# Reshaping a minibinder for a Salinibacter recombinase

The target is a tyrosine-type recombinase/integrase from Salinibacter, possibly a single domain of it.

Target sequence: MGNDGTHSRPQPGASDETGLRDQAIILTTIHAALRRSEIAAVAVEDVRPLGRYWILEVNPEGTGEEYVRIPDQVVSVIDNVKDQFGLTAGPLWRSMSNRNRGEPLSADAIYTIVRRAGTAAGVGSITIDTLRRTGLRLAADGGASLSQIQAHGRFGNSAAAAQVHDPKTTGGSLRDSAAVHTDFNVSEVLRGV

Starting minibinder: MEEYEGYTFEEMIEILKELVANKEDRKARKEGRKVLRALVAKYQDSDDPEIHKQLYELWEKLQ

Predicted structure:
């Protein structure tokens, strides 16, 4: 007999900042197909316009790509985090605990946040790689080619990208997944985190 | 949420410049980010590199 009669999601009021941050972490990871090694380094400076698109700069891996396109939805939630928490520079993901408020989250802390969100949403333990693969599968289902998946996911070889690219489509590109966006959740964005 | 759809490019740019000038006010900074997102979306299909350069420079100043 455990203490399982309580909702596991944060209450609005006192945890609004934490819920907003955690949603942004999850959506950014999904739509930029981030690896664990990349997520903690995401900074205010890394989300910027480039030509006709918004991009997120990421560490080079495999293919040598240093940035990925991200949809306006992701930029909007990141801007909300910047506005709500007064961020002007440096890492986006910050502790909101009374003890460590304002300190950048470690990758392990972000891992814990994501795992807790998955458990709270009833989908079991999930990882950063779960979110990354979800974003890549959404793009593939939306019609992204194998080469686009390889570039976006920064795969060093096409065999790895092919594994994610198959199976079937769902909607359009990441930007064209609007129907998924309105109520998208890896289980309702992990049940409102 | 497209509250700026009736505005010309120049009008939105002037609004953004004023918000950037007042960016120490968090409300002005928040609105500036909103105007910038609207500008990027509205001019996404433009081939004019001066528009994209100007938007990047204003983004940089808004930080």
């Amino acid at each position: 007999m455990g203490n399982d009669g309580t909702h596991s999601r944060p209450q609005p009021g006192a945890s609004d900042e934490t819920g907003l941050r955690d949603q942004a972490i999850i959506l950014t990871t999904i739509h930029a197909a981030l690896r664990r090694s990349e997520i903690a380094a995401v900074a205010v400076e890394d989300v910027r316009p480039l030509g006709r698109y918004w991009i997120l700069e990421v560490n080079p891996e495999g293919t040598g790509e240093e940035y990925v396109r991200i949809p306006d939805q992701v930029v909007s939630v990141i801007d909300n985090v910047k506005d709500q928490f007064g961020l002007t520079a440096g890492p986006l993901w910050r502790s909101m605990s009374n003890r460590n408020r304002g300190e950048p989250l470690s990758a392990d802390a972000i891992y814990t946040i994501v795992r807790r969100a998955g458990t709270a949403a009833g989908v079991g333990s999930i990882t950063i790689d779960t979110l990354r693969r979800t974003g890549l599968r959404l793009a593939a289902d939306g019609g992204a080619s194998l080469s686009q998946i390889q570039a976006h996911g920064r795969f060093g070889n096409s065999a790895a990208a092919a594994q994610v690219h198959d199976p079937k489509t769902t909607g359009g590109s990441l930007r064209d997944s609007a129907a998924v966006h309105t109520d998208f959740n890896v289980s309702e964005v992990l049940r409102g985190v | 949420m497209e509250e700026y759809e009736g505005y010309t490019f120049e009008e939105m740019i002037e609004i953004l410049k004023e918000l950037v000038a007042n960016k120490e006010d968090r409300k002005a900074r928040k609105e500036g980010r909103k105007v910038l997102r609207a500008l990027v979306a509205k001019y996404q299909d433009s081939d004019d590199p001066e528009i994209h350069k100007q938007l990047y420079e204003l983004w940089e100043k808004l930080q």

All structures and outcomes here were predicted by computer, and none was tested experimentally.

## 1. L36->D

L36, in the binder's second helix, rested against the target's W54. Predicted binding for the aspartate variant was far weaker than for the starting design, which remained the incumbent. No reliable complex emerged, probably because a carboxylate is costly to bury against tryptophan.

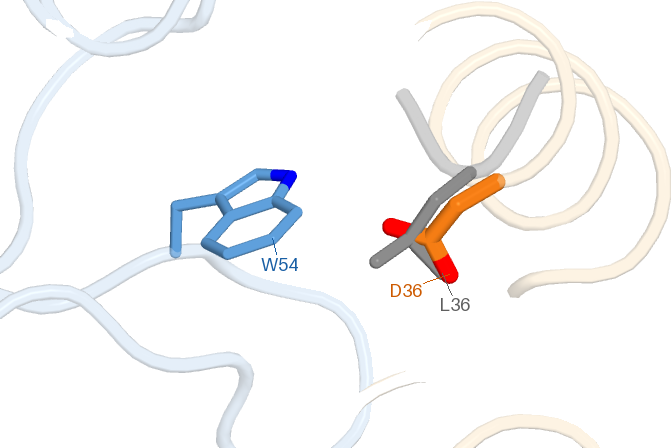
L36->D beside target W54, with the old side chain gray, the new one orange and target residues blue. Here and below, any dashes link polar atoms that lie close in one sampled model; the discussion ignores those that don't recur across predictions.

## 2. Y43->H + D45->Q

Binder Y43, in helix 2, had no lasting contact, while loop residue D45 grazed target R52. The pair seemed to favor complex formation and became the incumbent. H43 now brushed R52 and Q45 lost touch, changes too faint to explain the gain.

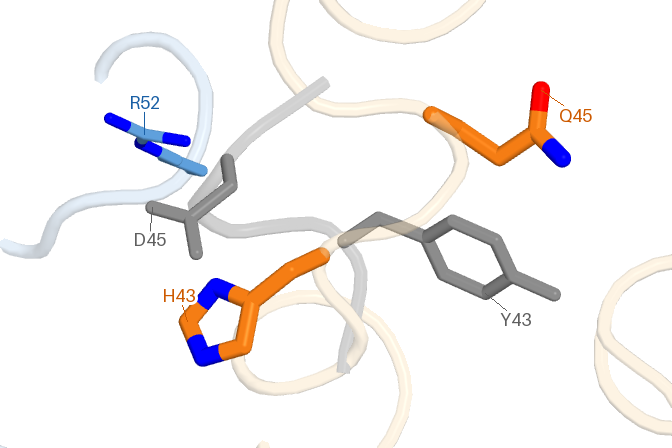
Y43->H + D45->Q near target R52, with the old binder overlaid on the new pose.

## 3. R26->T + H43->Y

Binder R26, in helix 2, hydrogen-bonded to the backbone of target D83, and H43 brushed target R52. This form was predicted to grip less tightly than the incumbent. Neither new residue held a contact, and gains elsewhere, with target G51, R52 and Y53, apparently did not compensate. Either replacement could have been responsible.

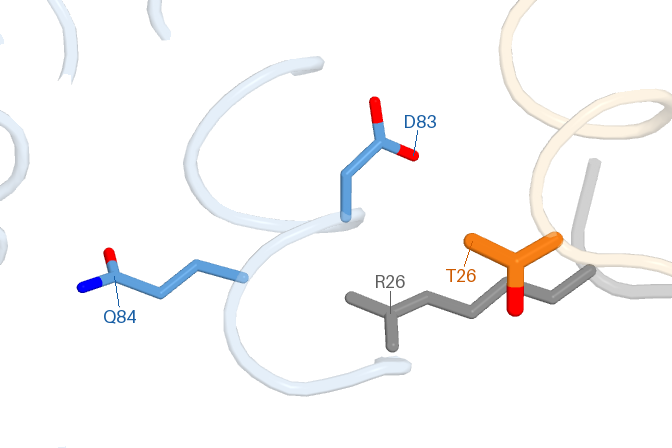
R26->T near target D83 and Q84.

## 4. R26->K + Y56->H

Binder R26 bonded to target D83's backbone, while Y56, in helix 3, skimmed target R48 and P49. Predicted binding was about level with the incumbent, which stayed. H56 kept those light contacts and K26 made no lasting one, suggesting that the hydrogen bond was dispensable.

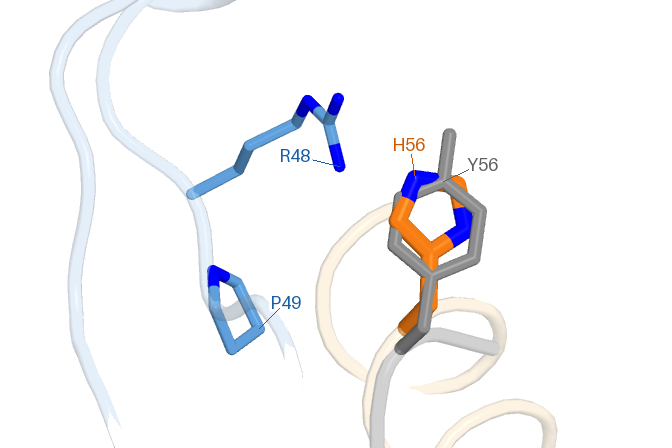
Y56->H beside target R48 and P49.

## 5. R33->N + R37->E

Both binder arginines sat in helix 2. R33 lay against target D79 and the like-charged K82, forming a salt bridge with D83. R37 covered target V75 and S76 and paired with D79. The replacements seemed to strongly disfavor complex formation, leaving no dependable pose. Removing positive charge and adding negative charge opposite these aspartates was the likely cause.

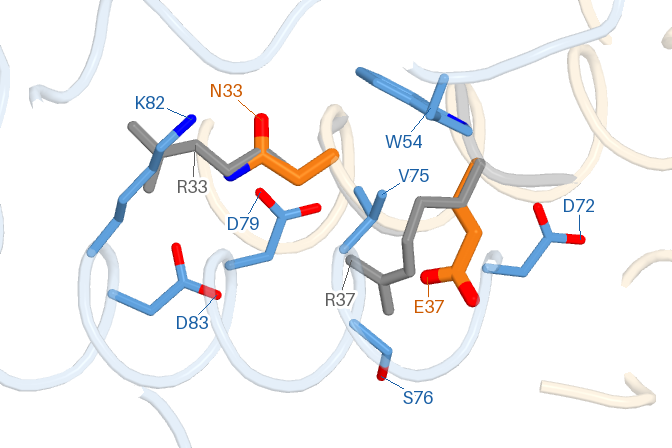
R33->N + R37->E overlaid on the earlier pose, facing target V75, S76, D79, K82 and D83.

## 6. R26->K + L36->I

Binder R26 reached target D83's backbone, and L36 leaned on target W54. The modelled grip was looser than the incumbent's. K26 lost its contact, while I36 still met W54. Binder R37 gained a salt bridge to target D72, but binder W59 lost its hydrogen bond to target V47's backbone. Isoleucine's branching may have shifted the fit, though its effect was not isolated here.

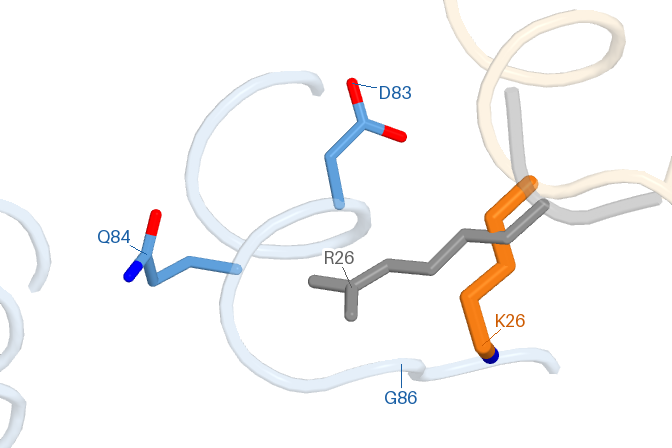
R26->K near target D83, Q84 and G86.

## 7. R37->Q + L55->M

Binder R37 formed its salt bridge with target D79, and L55, in helix 3, grazed target P49. Predicted binding fell far below the incumbent's, with no trustworthy pose. Neutral glutamine cannot form a salt bridge, making it the likelier culprit, although methionine may have contributed.

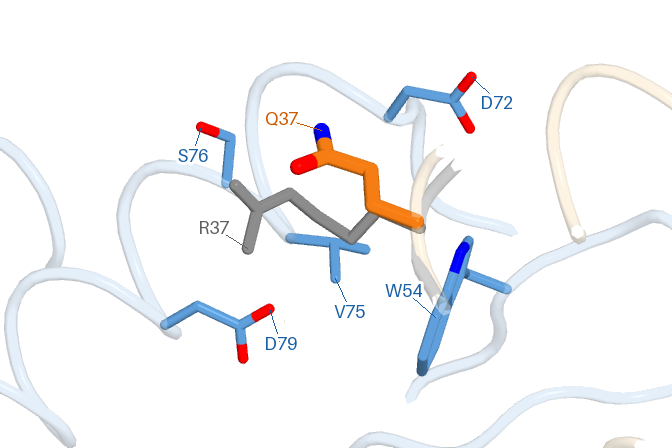
R37->Q overlaid on the earlier pose, near target V75, S76 and D79.

## 8. V40->Y

Binder V40, in helix 2, sat against target Y53 and W54. Tyrosine seemed to favor complex formation, and this variant became the incumbent. Y40 contacted P49 and W54, while binder H52 settled against target R52 and binder Y56 against P49. Binder L36 eased away from W54, and W59 lost its backbone hydrogen bond. The broad ring probably suited the proline and tryptophan surface better than a small valine.

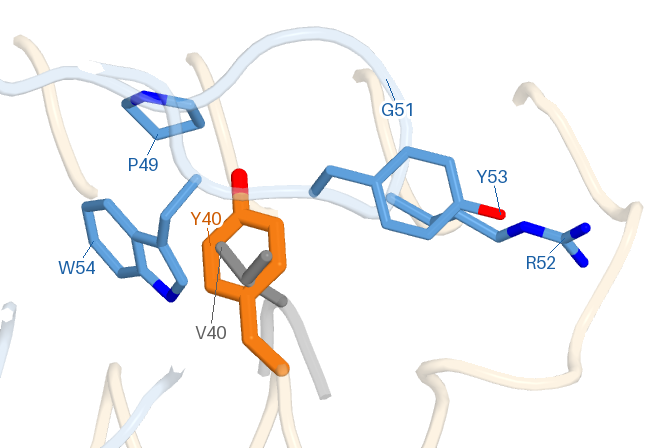
V40->Y among target P49, Y53 and W54.

## 9. R29->K + Q45->D

Binder R29, in helix 2, grazed target T88, and Q45 at most brushed target R52. This form was predicted to grip more tightly and became the incumbent. Both contacts remained faint. The restored aspartate might attract R52, but the contacts did not explain the gain or assign it to either replacement.

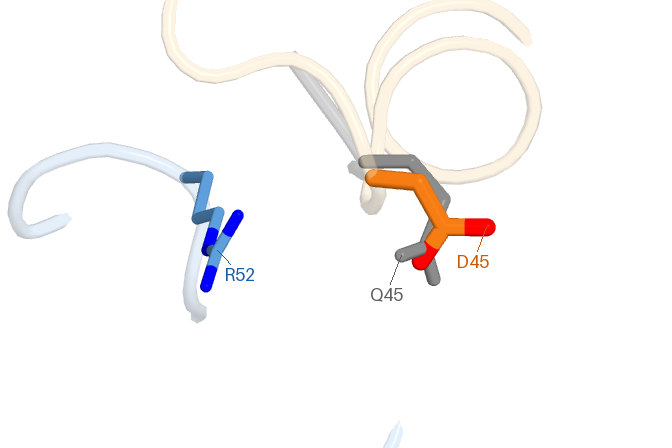
Q45->D near target R52.

## 10. R26->H + R37->H

Binder R26 bonded to target D83's backbone, and R37 paired with target D79. Predicted binding was much weaker than for the incumbent. H26 lost contact, and binder S46 lost a backbone hydrogen bond to target R52. H37 touched W54 and V75 and hydrogen-bonded to D72 and D79, but a mostly neutral histidine was probably a poor substitute for a charged arginine.

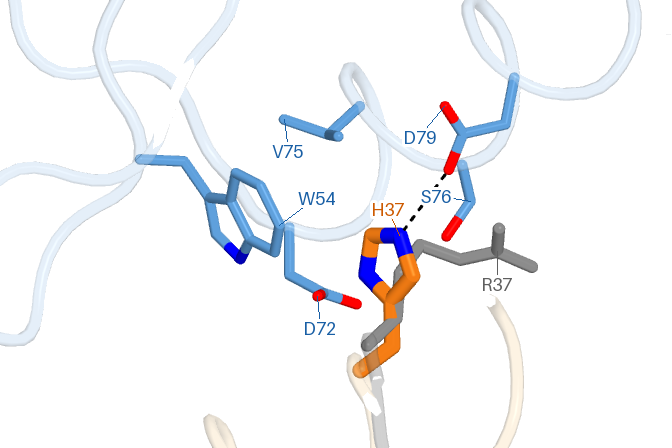
R37->H among target W54, D72, V75 and D79.

## 11. H52->R

Binder H52, in helix 3, rested against the target's G51 and R52. Relative to the incumbent, arginine seemed to disfavor complex formation. It kept both contacts, so repulsion from the target's own arginine was a plausible reason.

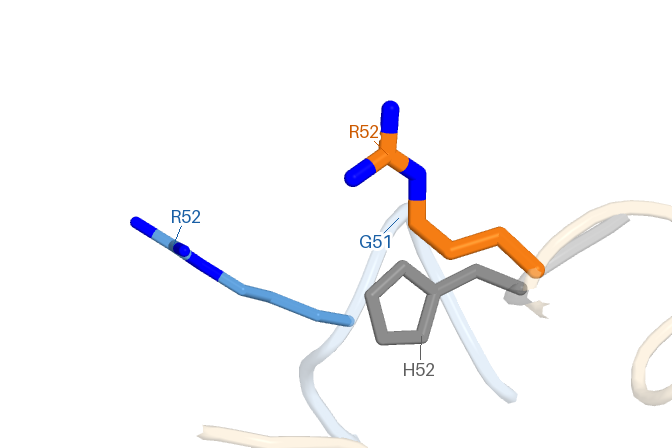
Binder H52->R beside target G51 and R52.

## 12. K30->I + L36->F

Binder K30, in helix 2, lay against target D83, and L36 now only skimmed target W54. The predicted grip was far looser than the incumbent's, and no convincing complex formed. Lost charge near D83, crowding near W54, or both could have been responsible.

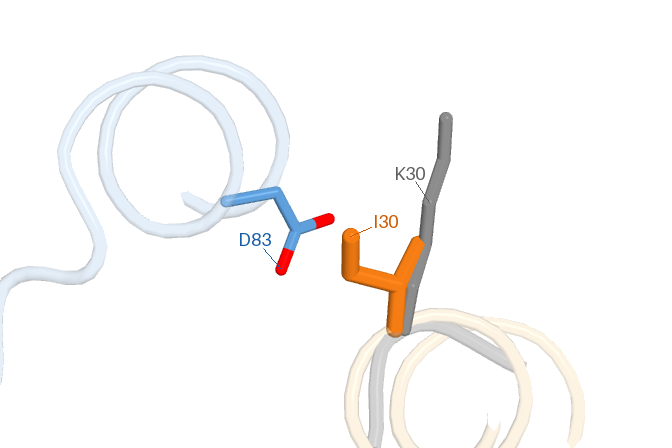
K30->I overlaid on the earlier pose, beside target D83.

## 13. Y40->N

Binder Y40 spanned target P49 and W54. Predicted binding with asparagine was far below the incumbent's. N40 kept only W54, and although binder L36 regained that tryptophan, S46 lost its bond to target R52. A short, polar side chain apparently could not cover this nonpolar patch.

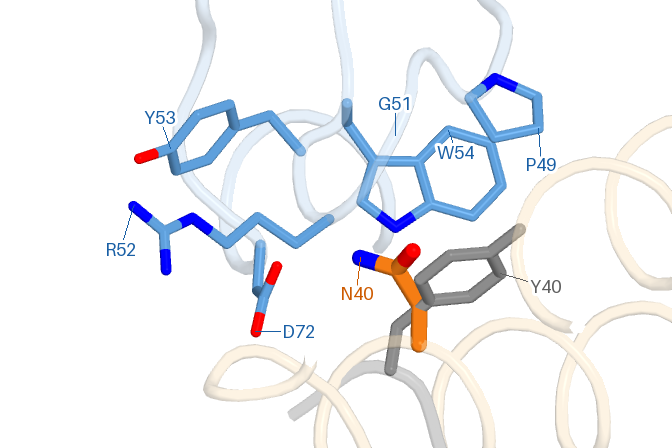
Y40->N near target P49 and W54.

## 14. R37->Y + H52->Q

Binder R37 paired with target D79, and binder H52 touched target G51 and R52. The pair seemed to disfavor complex formation relative to the incumbent. Y37 lay against W54, V75 and S76 and hydrogen-bonded to D79, while Q52 kept only G51. Binder R33 picked up a salt bridge to D79, which may have partly offset the loss of R37's.

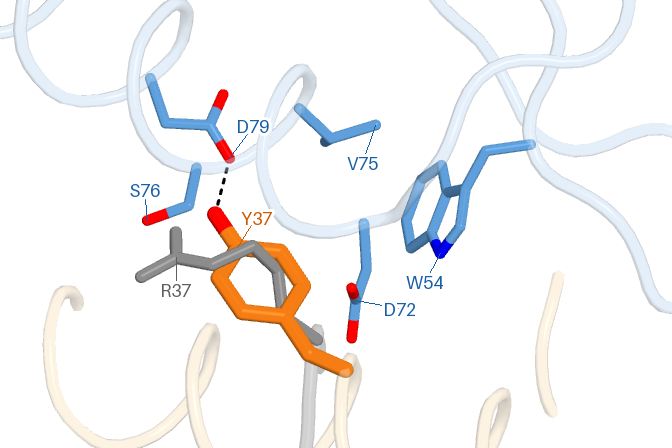
R37->Y among target W54, V75, S76 and D79.

## 15. D47->L + H52->D

Binder D47, in the loop, formed a salt bridge with target R52, which binder H52 also touched. This form was predicted to grip about as tightly, so the incumbent stayed. D52 retained only G51, but binder L47, Y40 and H43 all lay against R52. The added packing, or the relocated negative charge, may have balanced the missing salt bridge.

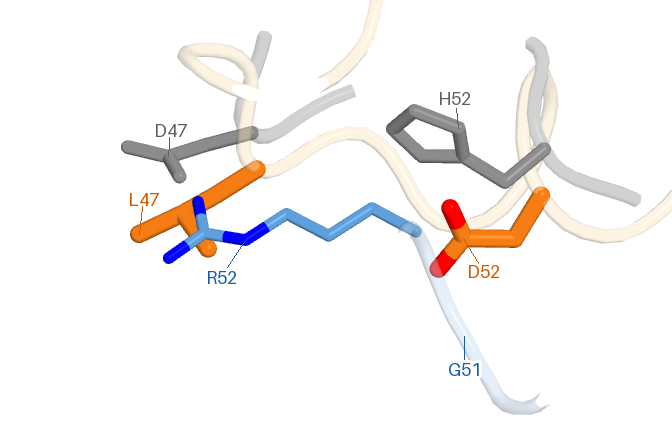
D47->L + H52->D around target G51 and R52.

## 16. L36->A + R37->K

Binder L36 skimmed target W54, and R37 reached across target V75 and S76 to D79. Predicted binding was far weaker than for the incumbent, without a reliable pose. Keeping the positive charge was not enough. Lysine lacks arginine's flat, hydrogen-bonding tip, but alanine's lost bulk could also have mattered.

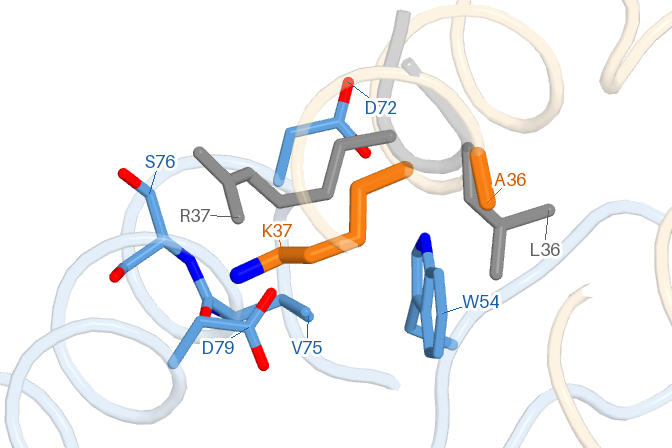
L36->A + R37->K overlaid on the earlier pose, near target W54, V75, S76 and D79.

## 17. L36->I

Binder L36 had only light contact with target W54. Isoleucine seemed to leave complex formation about unchanged, and the incumbent stayed. I36 sat more fully against W54, with no evident benefit. This tolerance suggested that the drop in variant 6 depended on the accompanying lysine or the earlier background, which lacked Y40.

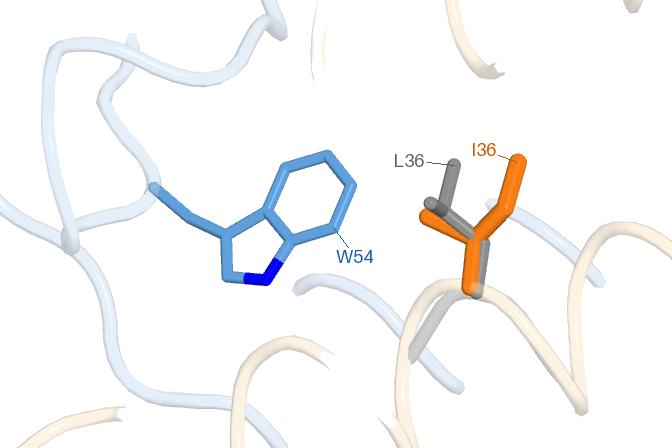
L36->I beside target W54.

## 18. K30->V + Y40->L

Binder K30 lay against target D83, and Y40 covered target P49 and W54. This form was predicted to grip far less tightly than the incumbent. V30 still touched D83, and L40 met P49, R52 and W54. However, binder R37 shifted its packing from D79 to W54, and S46 lost its bond to R52. Losing the charge, the ring or both probably unsettled the fit.

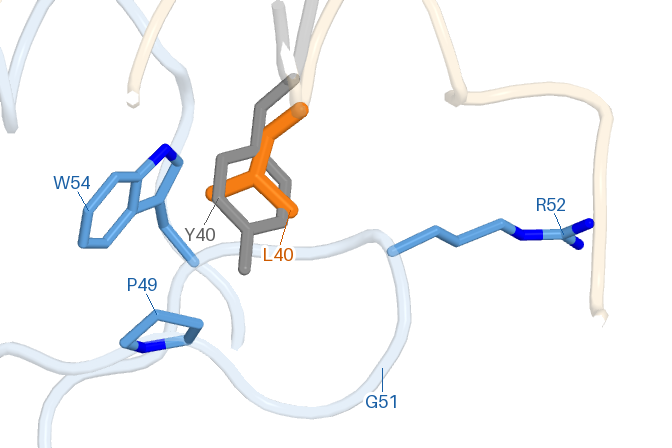
Y40->L among target P49, R52 and W54.

## What this target wants

The best design was variant 9, with a confidently modelled interface and far stronger predicted binding than the start. It carried R29->K + V40->Y + Y43->H, with position 45 back at aspartate.

Final minibinder: MEEYEGYTFEEMIEILKELVANKEDRKAKKEGRKVLRALYAKHQDSDDPEIHKQLYELWEKLQ

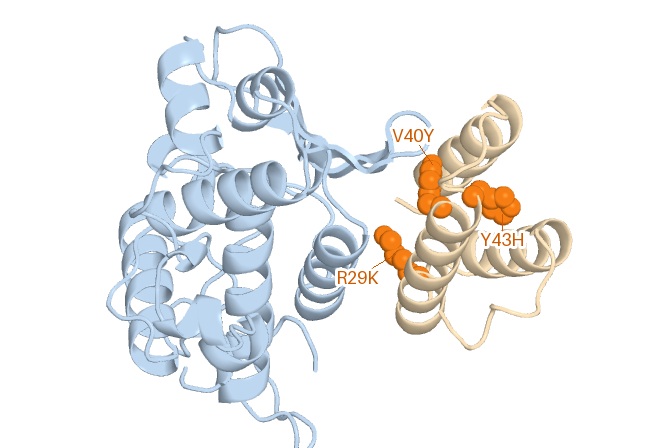
The final complex, with the target pale blue, the binder pale orange and side chains that differ from the start as orange spheres.

The predictions favor positive side chains along helix 2, facing target D79 and D83: arginine at binder positions 33 and 37, and lysine at 30. Every variant lacking R37 or K30 fared worse, although each also carried a second replacement. R26's hydrogen bond appears less essential.

Against target P49 and W54, they favor a large aromatic at binder position 40, where tyrosine gave the only gain traceable to a single replacement. Binder Y56 and W59 also cover this patch, though W59 was never varied. Position 36 suits a medium-sized aliphatic residue such as leucine or isoleucine.

Binder S46, D47 and H52 surround target R52, where either a salt bridge or added packing seems acceptable. The clearest things to avoid in the binder are arginine at 52, aspartate at 36 and a small polar residue at 40.